The target was UPF0102 protein MBAV_006537 from Magnetobacterium.

Target sequence: MVKRLLIGKYGEWVAMGYLKDLGYMIVERNYKNEAGEIDIIARDGQTVVFVEVKTRRSDTFGQPVEAITYRKRKKILNTALLYMQGLTPEPPARFDVISVKLTDNNSSTGYKKTLRHIKDAFEL

Starting binder sequence: SLQSDINLLKQFLAAVKKGRASTLKEIKELKALVKAGKASKEQQAYLKKLLKHDKMWVADAEEVKKAIRENKAELKRARAEEEAAGQ

This is the structural model for those sequences.
Amino acid sequence: MVKRLLIGKYGEWVAMGYLKDLGYMIVERNYKNEAGEIDIIARDGQTVVFVEVKTRRSDTFGQPVEAITYRKRKKILNTALLYMQGLTPEPPARFDVISVKLTDNNSSTGYKKTLRHIKDAFEL
Amino acid sequence: SLQSDINLLKQFLAAVKKGRASTLKEIKELKALVKAGKASKEQQAYLKKLLKHDKMWVADAEEVKKAIRENKAELKRARAEEEAAGQ
């Protein structure tokens, strides 16, 4: 059985590749400070983009809007604020969510990857 | 299934190996500039970041390889148990 942690790491890999294809620069992966963790920190031009990656496995009908809990959102915000304190001058910033869905297509070609990118998913 | 899990992990490992190849090429090029005394301060900082990220990729690849080995061993045991049970 594949551990949930490895599925999440694969989703992060997929998300980083997607962001690089959009022209973003990947600044940090799995950034941690005393306030919490952020999956990906990237740059879209001058804008610092804090990215939360949500990864699901298996096929489910309907893609519900995945709400990030209030507690999780608050941790991400606090972690980002501490990161931003180290930047001079302070750049513009936003929070994005990337959903990665891994679907077994019952073939030797592997899993199908479906990605959804929600820009400005929640406010600072 | 165990076989589906192995397939997913193999796909992940292949993706990591392919992504690393590009990063290792950039590292090689930047190291050459540093050795020649031609790397800017920004290029030196970027090299440090690439080396840090490559260490994370190596760790991920090793974890995935271990998981593949474990799942293959479990699959072999499950098939042997089915055969012994007359299934």

None of these binders was made or assayed; all structures and binding effects are computed predictions.

## Mutant 1: Asp5Leu

Asp5Leu, in the binder's first helix, was predicted to disfavor binding relative to the starting design. Asp5 had formed a salt bridge with target Arg57 and a hydrogen bond to the backbone of target Val2. Leucine lay against target Met1 and Val2 but could make neither polar interaction, which probably explained the loss. The starting design remained the baseline.

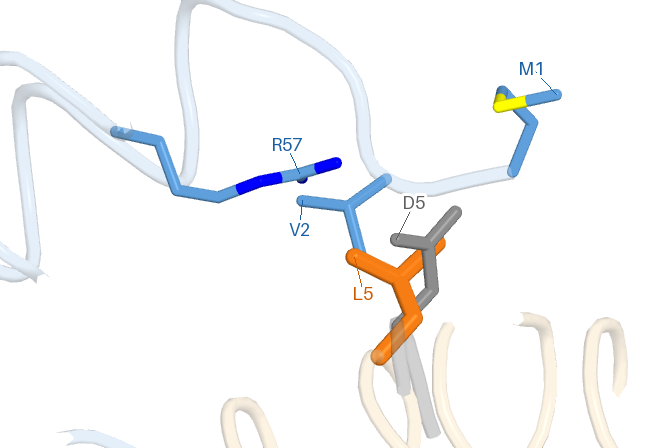
Asp5Leu, with the old side chain in gray, the new one in orange, and target Met1, Val2 and Arg57 in blue. Only one of the repeated predictions is pictured each time, with dashes for its possible hydrogen bonds; the text counts only contacts that most of the models share.

## Mutant 2: Asp5Tyr and Val16Trp

The binder with Asp5Tyr and Val16Trp was a far weaker predicted hit than the baseline and was dropped. It could not be placed reliably on the target, so its contacts were unknown. Tyrosine removed the charge that had paired with target Arg57, while tryptophan added bulk where valine had only grazed target Trp13. Either could have been responsible.

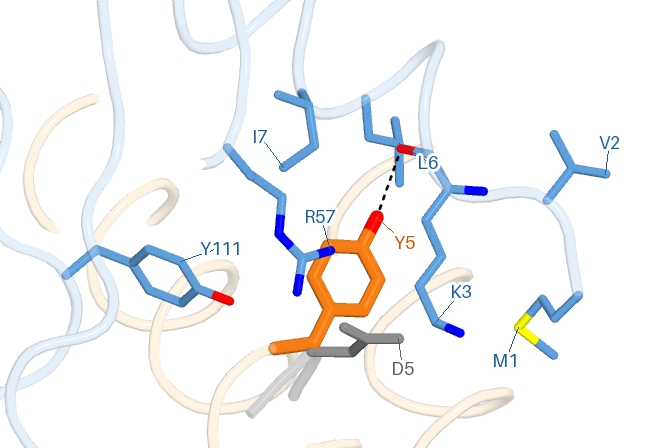
Asp5Tyr, with target residues including Met1, Val2 and Arg57.

## Mutant 3: Leu9Lys and Val16Phe

Leu9Lys with Val16Phe merited a look because it greatly impaired predicted binding. Again, no trustworthy bound arrangement emerged. Binder Leu9 had rested on target Val2, a poor partner for a charged lysine. Like the previous mutant, this one also put an aromatic ring at binder position 16, so crowding near target Trp13 was another possible cause. Neither replacement was kept.

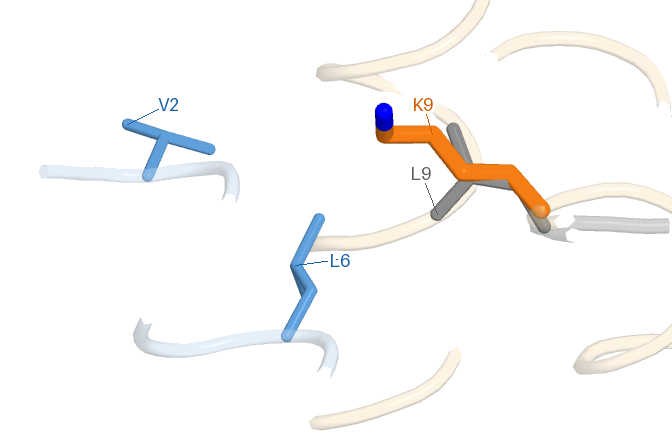
Leu9Lys, with target Val2 and Leu6.

## Mutant 4: Asp60Tyr and Asn71Met

Asp60Tyr and Asn71Met, in the binder's second helix, had a roughly neutral influence on predicted binding. Tyr60 gave up salt bridges with target Lys9 and Arg29, instead packing against target Leu6 and Lys9 and hydrogen bonding to the Leu6 backbone. Met71 exchanged a hydrogen bond to the target Met1 backbone for packing with Met1 and Val2. The added surface contact may have offset the polar losses. The baseline stood.

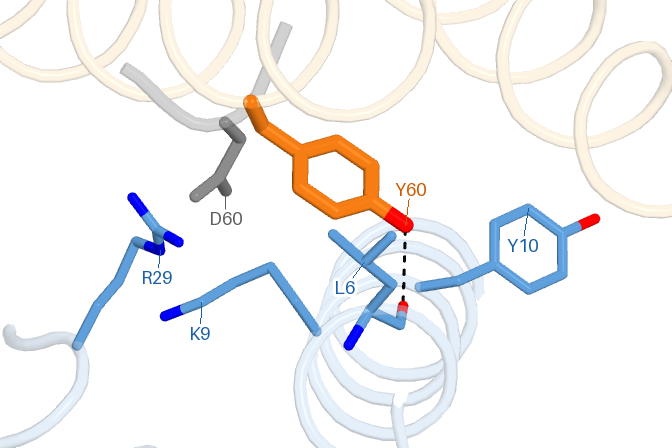
Asp60Tyr, with target Leu6, Lys9, Tyr10 and Arg29.

## Mutant 5: Leu8Tyr and Asp60Glu

The binder with Leu8Tyr and Asp60Glu was a weaker predicted hit than the baseline and was set aside. Tyr8 retained leucine's contacts with target Ile7, Tyr10, Arg57 and Tyr111, reached Leu102, and hydrogen bonded to the backbone of Leu6 and Ile7. Glu60 kept the salt bridge to target Arg29 and gained a hydrogen bond to Trp13, but lost the bridge to Lys9. The contacts did not clearly explain the decline.

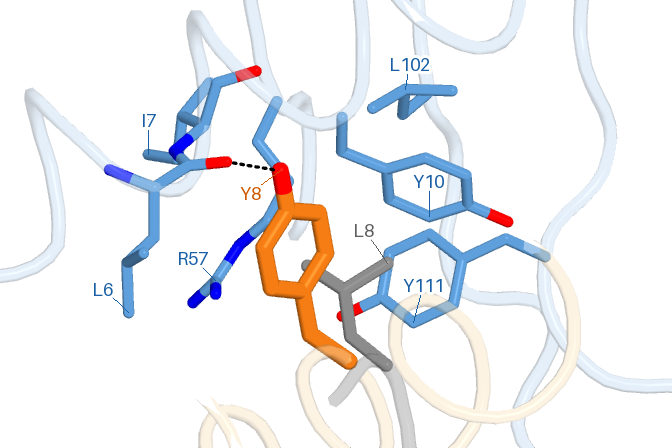
Leu8Tyr, with target residues including Ile7, Tyr10, Leu102 and Tyr111.

## Mutant 6: Met56Gln and Ala78Leu

Met56Gln with Ala78Leu was worth noting because it hardly moved predicted binding. Binder Met56 had leaned on target Arg29, which glutamine only brushed, and binder position 78 made no lasting contact as either residue. The methionine's packing therefore seemed dispensable. The baseline was unchanged.

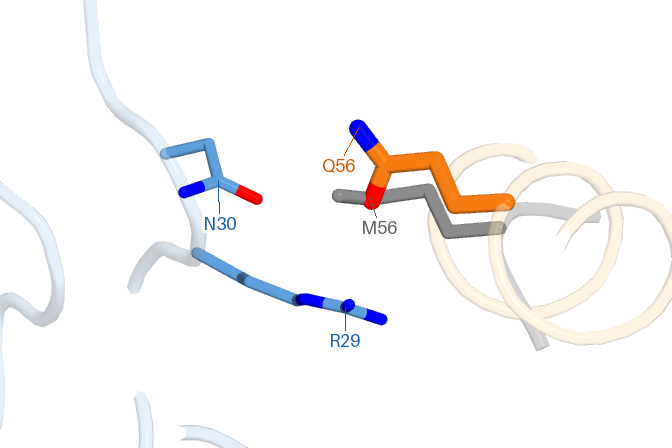
Met56Gln, with target Arg29 and Asn30.

## Mutant 7: Lys49Tyr and Asp60Asn

Lys49Tyr and Asp60Asn, both in the binder's second helix, were predicted to be about neutral for binding. Lys49 had skimmed target Val27 and Glu28, whereas the tyrosine ring settled against the hydrophobic strand residues Ile26 and Val27. Uncharged Asn60 lost the salt bridges to target Lys9 and Arg29. A gain and a loss may have cancelled, or both may have been small. Neither replacement was carried forward.

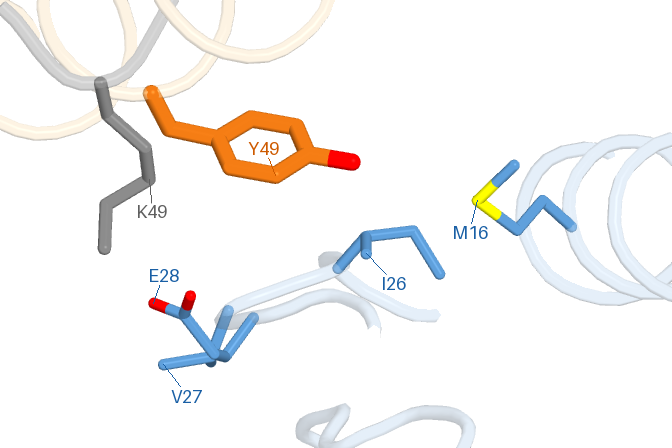
Lys49Tyr, with target Met16, Ile26, Val27 and Glu28.

## Mutant 8: Trp57Val and Val64Tyr

The binder with Trp57Val and Val64Tyr was predicted to be a hit comparable to the baseline, which stayed in place. Val57 still met target Trp13 despite being much smaller than tryptophan. Tyr64 turned a glancing contact with target Leu6 into packing and hydrogen bonded to the backbone of Leu6 and Tyr10, while binder Glu63 lost its contact with Leu6. This end of the interface apparently tolerated some redistribution of bulk.

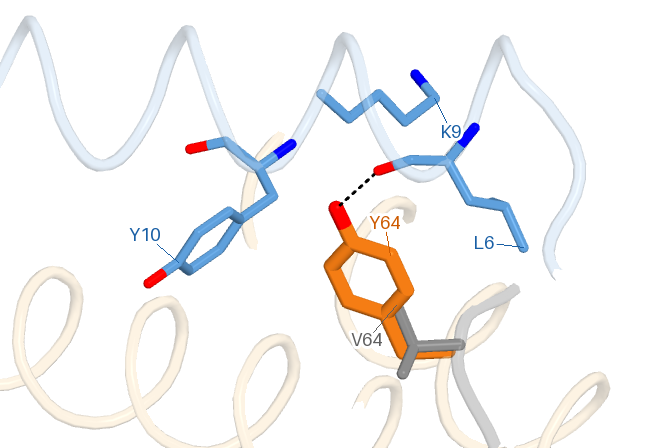
Val64Tyr, with target Leu6, Lys9 and Tyr10.

## Mutant 9: Ala15Glu and Ala32Arg

Ala15Glu with Ala32Arg merited a look because it improved predicted binding. Binder Ala15 had touched only target Trp13. The longer glutamate lay along target Tyr10, Trp13 and Val14 and ended in a salt bridge with Lys113, suiting a hydrophobic patch with a positive charge at its edge. Binder Arg32 made no persistent contact, so Glu15 was the likelier contributor, although it was never tried alone. This mutant became the baseline.

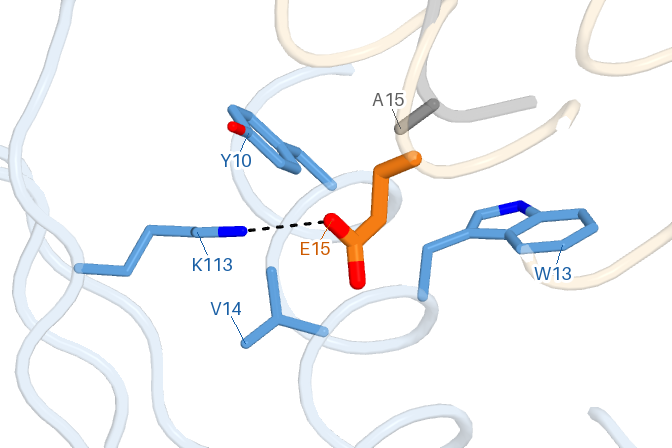
Ala15Glu, with target Tyr10, Trp13, Val14 and Lys113.

## Mutant 10: Lys49Phe

Lys49Phe, in the binder's second helix, had little influence on predicted binding. In the new baseline, Lys49 contacted target Val27 and formed a salt bridge with Glu28. Phenylalanine surrendered that bridge but spread across target Ile26, Val27 and Glu28. The strand seemed to accept either charge pairing or an aromatic ring, and the lysine was retained.

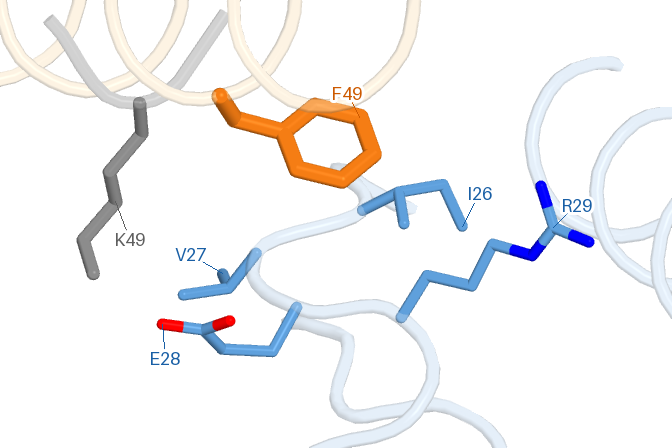
Lys49Phe, with target Ile26, Val27, Glu28 and Arg29.

## Mutant 11: Arg20Lys and Met56Glu

The binder with Arg20Lys and Met56Glu was a stronger predicted hit and became the new baseline. Binder position 20 only grazed target Trp13 before and after. Glu56 lost methionine's packing with target Arg29 and Asn30, keeping just a light touch on Arg29, while binder Leu8 gained contact with target Ile7. These contacts did not account well for the gain. A negative charge near Arg29 may have helped, but neither replacement was isolated.

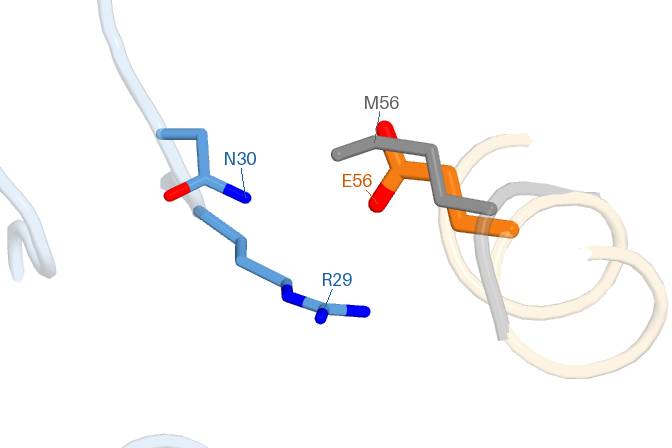
Met56Glu, with target Arg29 and Asn30.

## Mutant 12: Asn71Tyr

Asn71Tyr was worth noting because it left predicted binding about where it was. In this baseline, binder Asn71 scarcely reached target Met1. Tyrosine packed against target Met1 and Val2 and hydrogen bonded to their backbone. Chain ends are often mobile, which might explain why the extra contacts brought no clear benefit. The replacement was not adopted.

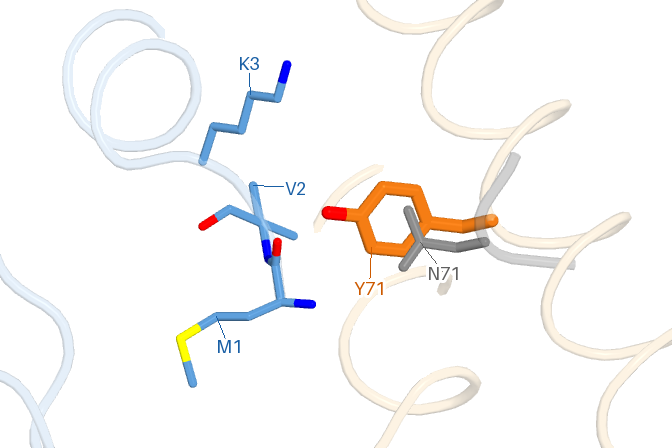
Asn71Tyr, with target Met1, Val2 and Lys3.

## Mutant 13: Ser22Ala and Asp60Pro

Ser22Ala and Asp60Pro, one in each of the binder's contacting helices, were predicted to disfavor binding and were discarded. Position 22 stayed in marginal contact with target Lys20. Pro60 still touched target Trp13 but lost the hydrogen bond to it and the salt bridges with Lys9 and Arg29, although binder Glu56 now paired with Arg29. Earlier mutants had lost Asp60's charge without a net predicted cost, so proline's tendency to disrupt helices was a plausible cause.

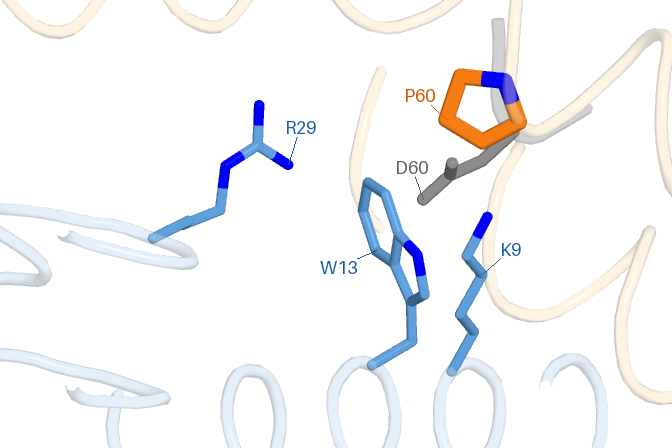
Asp60Pro, with target Lys9, Trp13 and Arg29.

## Mutant 14: Asp5Val and Leu9Val

The binder with Asp5Val and Leu9Val was a far weaker predicted hit than the baseline and went no further. Both valines still touched target Val2, but Val5 lacked aspartate's salt bridge to target Arg57 and its hydrogen bond to the Met1 backbone. Binder Leu8 also lost contact with Arg57. The polar losses echoed Asp5Leu, and valine's poor fit to helices may have compounded them.

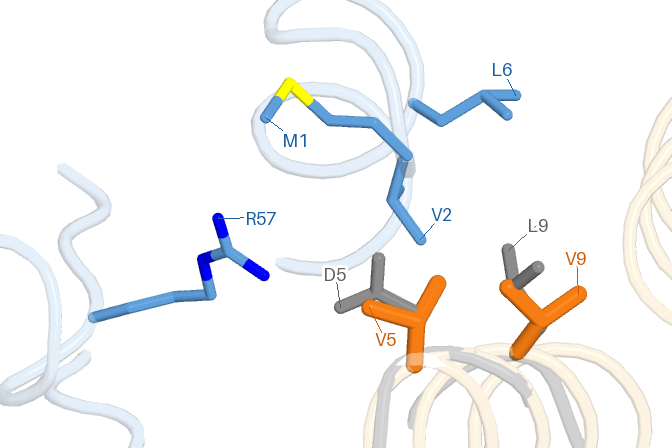
Asp5Val and Leu9Val, with target Met1, Val2, Leu6 and Arg57.

## Mutant 15: Gln11Glu and Asn71Ile

Gln11Glu with Asn71Ile merited a look because it barely shifted predicted binding. Binder Gln11 had sat against target Gly110 and Tyr111 and hydrogen bonded to the Tyr111 backbone. Glutamate, which lacks the amide's hydrogen bond donor, only brushed that loop. Ile71 stayed at the fringe near target Val2. The glutamine's hydrogen bond thus appeared nonessential, and the baseline stood.

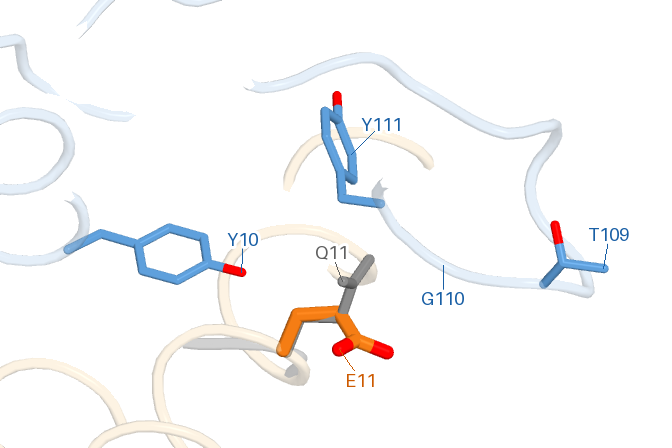
Gln11Glu, with target Tyr10, Thr109, Gly110 and Tyr111.

## Mutant 16: Ser22Tyr

Ser22Tyr, in the binder's first helix, was predicted to favor binding. Serine had hardly reached target Lys20. Tyrosine packed against target Lys20 and Asp21 and hydrogen bonded to Asp21, probably suiting this site because its ring could cover the lysine's carbon chain while offering a polar tip. Contacts also shifted farther away: binder Asn7 gained a hydrogen bond to the target Ser108 backbone, and binder Ser4 lost one to target Asp104. This mutant became the baseline.

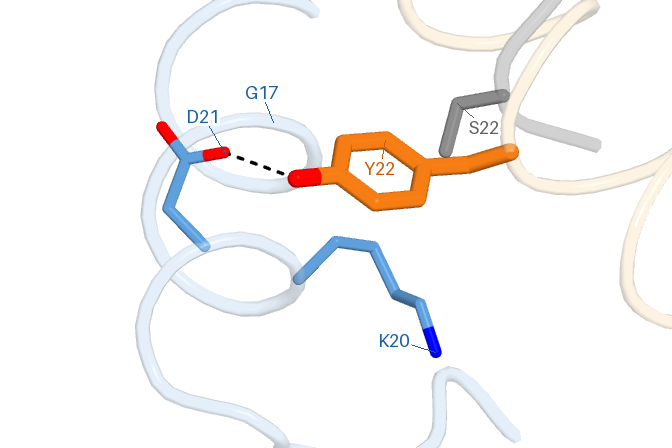
Ser22Tyr, with target Gly17, Lys20 and Asp21.

## What the predictions favored

The best design overall carried Ala15Glu, Arg20Lys, Ser22Tyr, Ala32Arg and Met56Glu. It was predicted to bind far better than the starting design, with a confidently modelled interface.

Final binder sequence: SLQSDINLLKQFLAEVKKGKAYTLKEIKELKRLVKAGKASKEQQAYLKKLLKHDKEWVADAEEVKKAIRENKAELKRARAEEEAAGQ

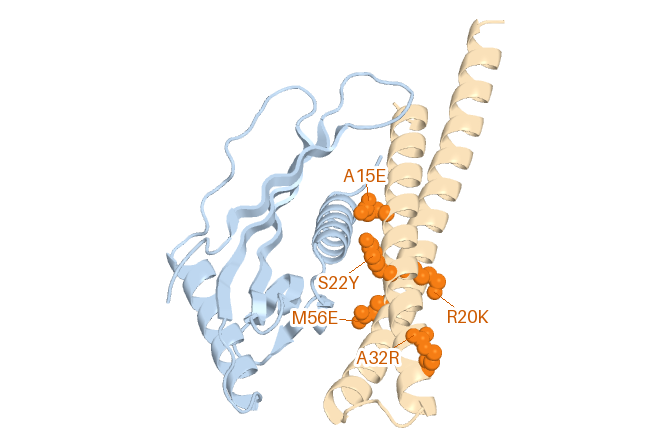
The final complex, with the target in pale blue, the binder in pale orange, and side chains differing from the start as orange spheres.

The predictions favored a hydrophobic center bordered by matched charges. In the final model, binder Leu8, Leu9, Phe12, Val16, Trp57 and Val64 covered a surface including target Val2, Leu6, Ile7, Tyr10 and Trp13. Around it, binder Asp5 paired with target Arg57, Glu15 with Lys113, Glu56 and Asp60 with Arg29, and Glu63 with Lys9. Binder Tyr46, Lys49 and His53 lined the target strand from Met25 to Arg29.

The clearest preferences, each backed by a lone replacement, were for aspartate over leucine at binder position 5 and tyrosine over serine at 22. Glutamates at 15 and 56 also appeared favorable, though each arrived with a second replacement. Binder positions 49 and 71 accepted varied side chains without clear predicted gain.

The predictions argued most firmly against removing Asp5's charge. They also cautioned against replacing Leu9, placing large aromatics at 16, putting proline at 60, and combining Tyr8 with Glu60, although those warnings all came from paired replacements. Extra contacts alone did not reliably improve predicted binding.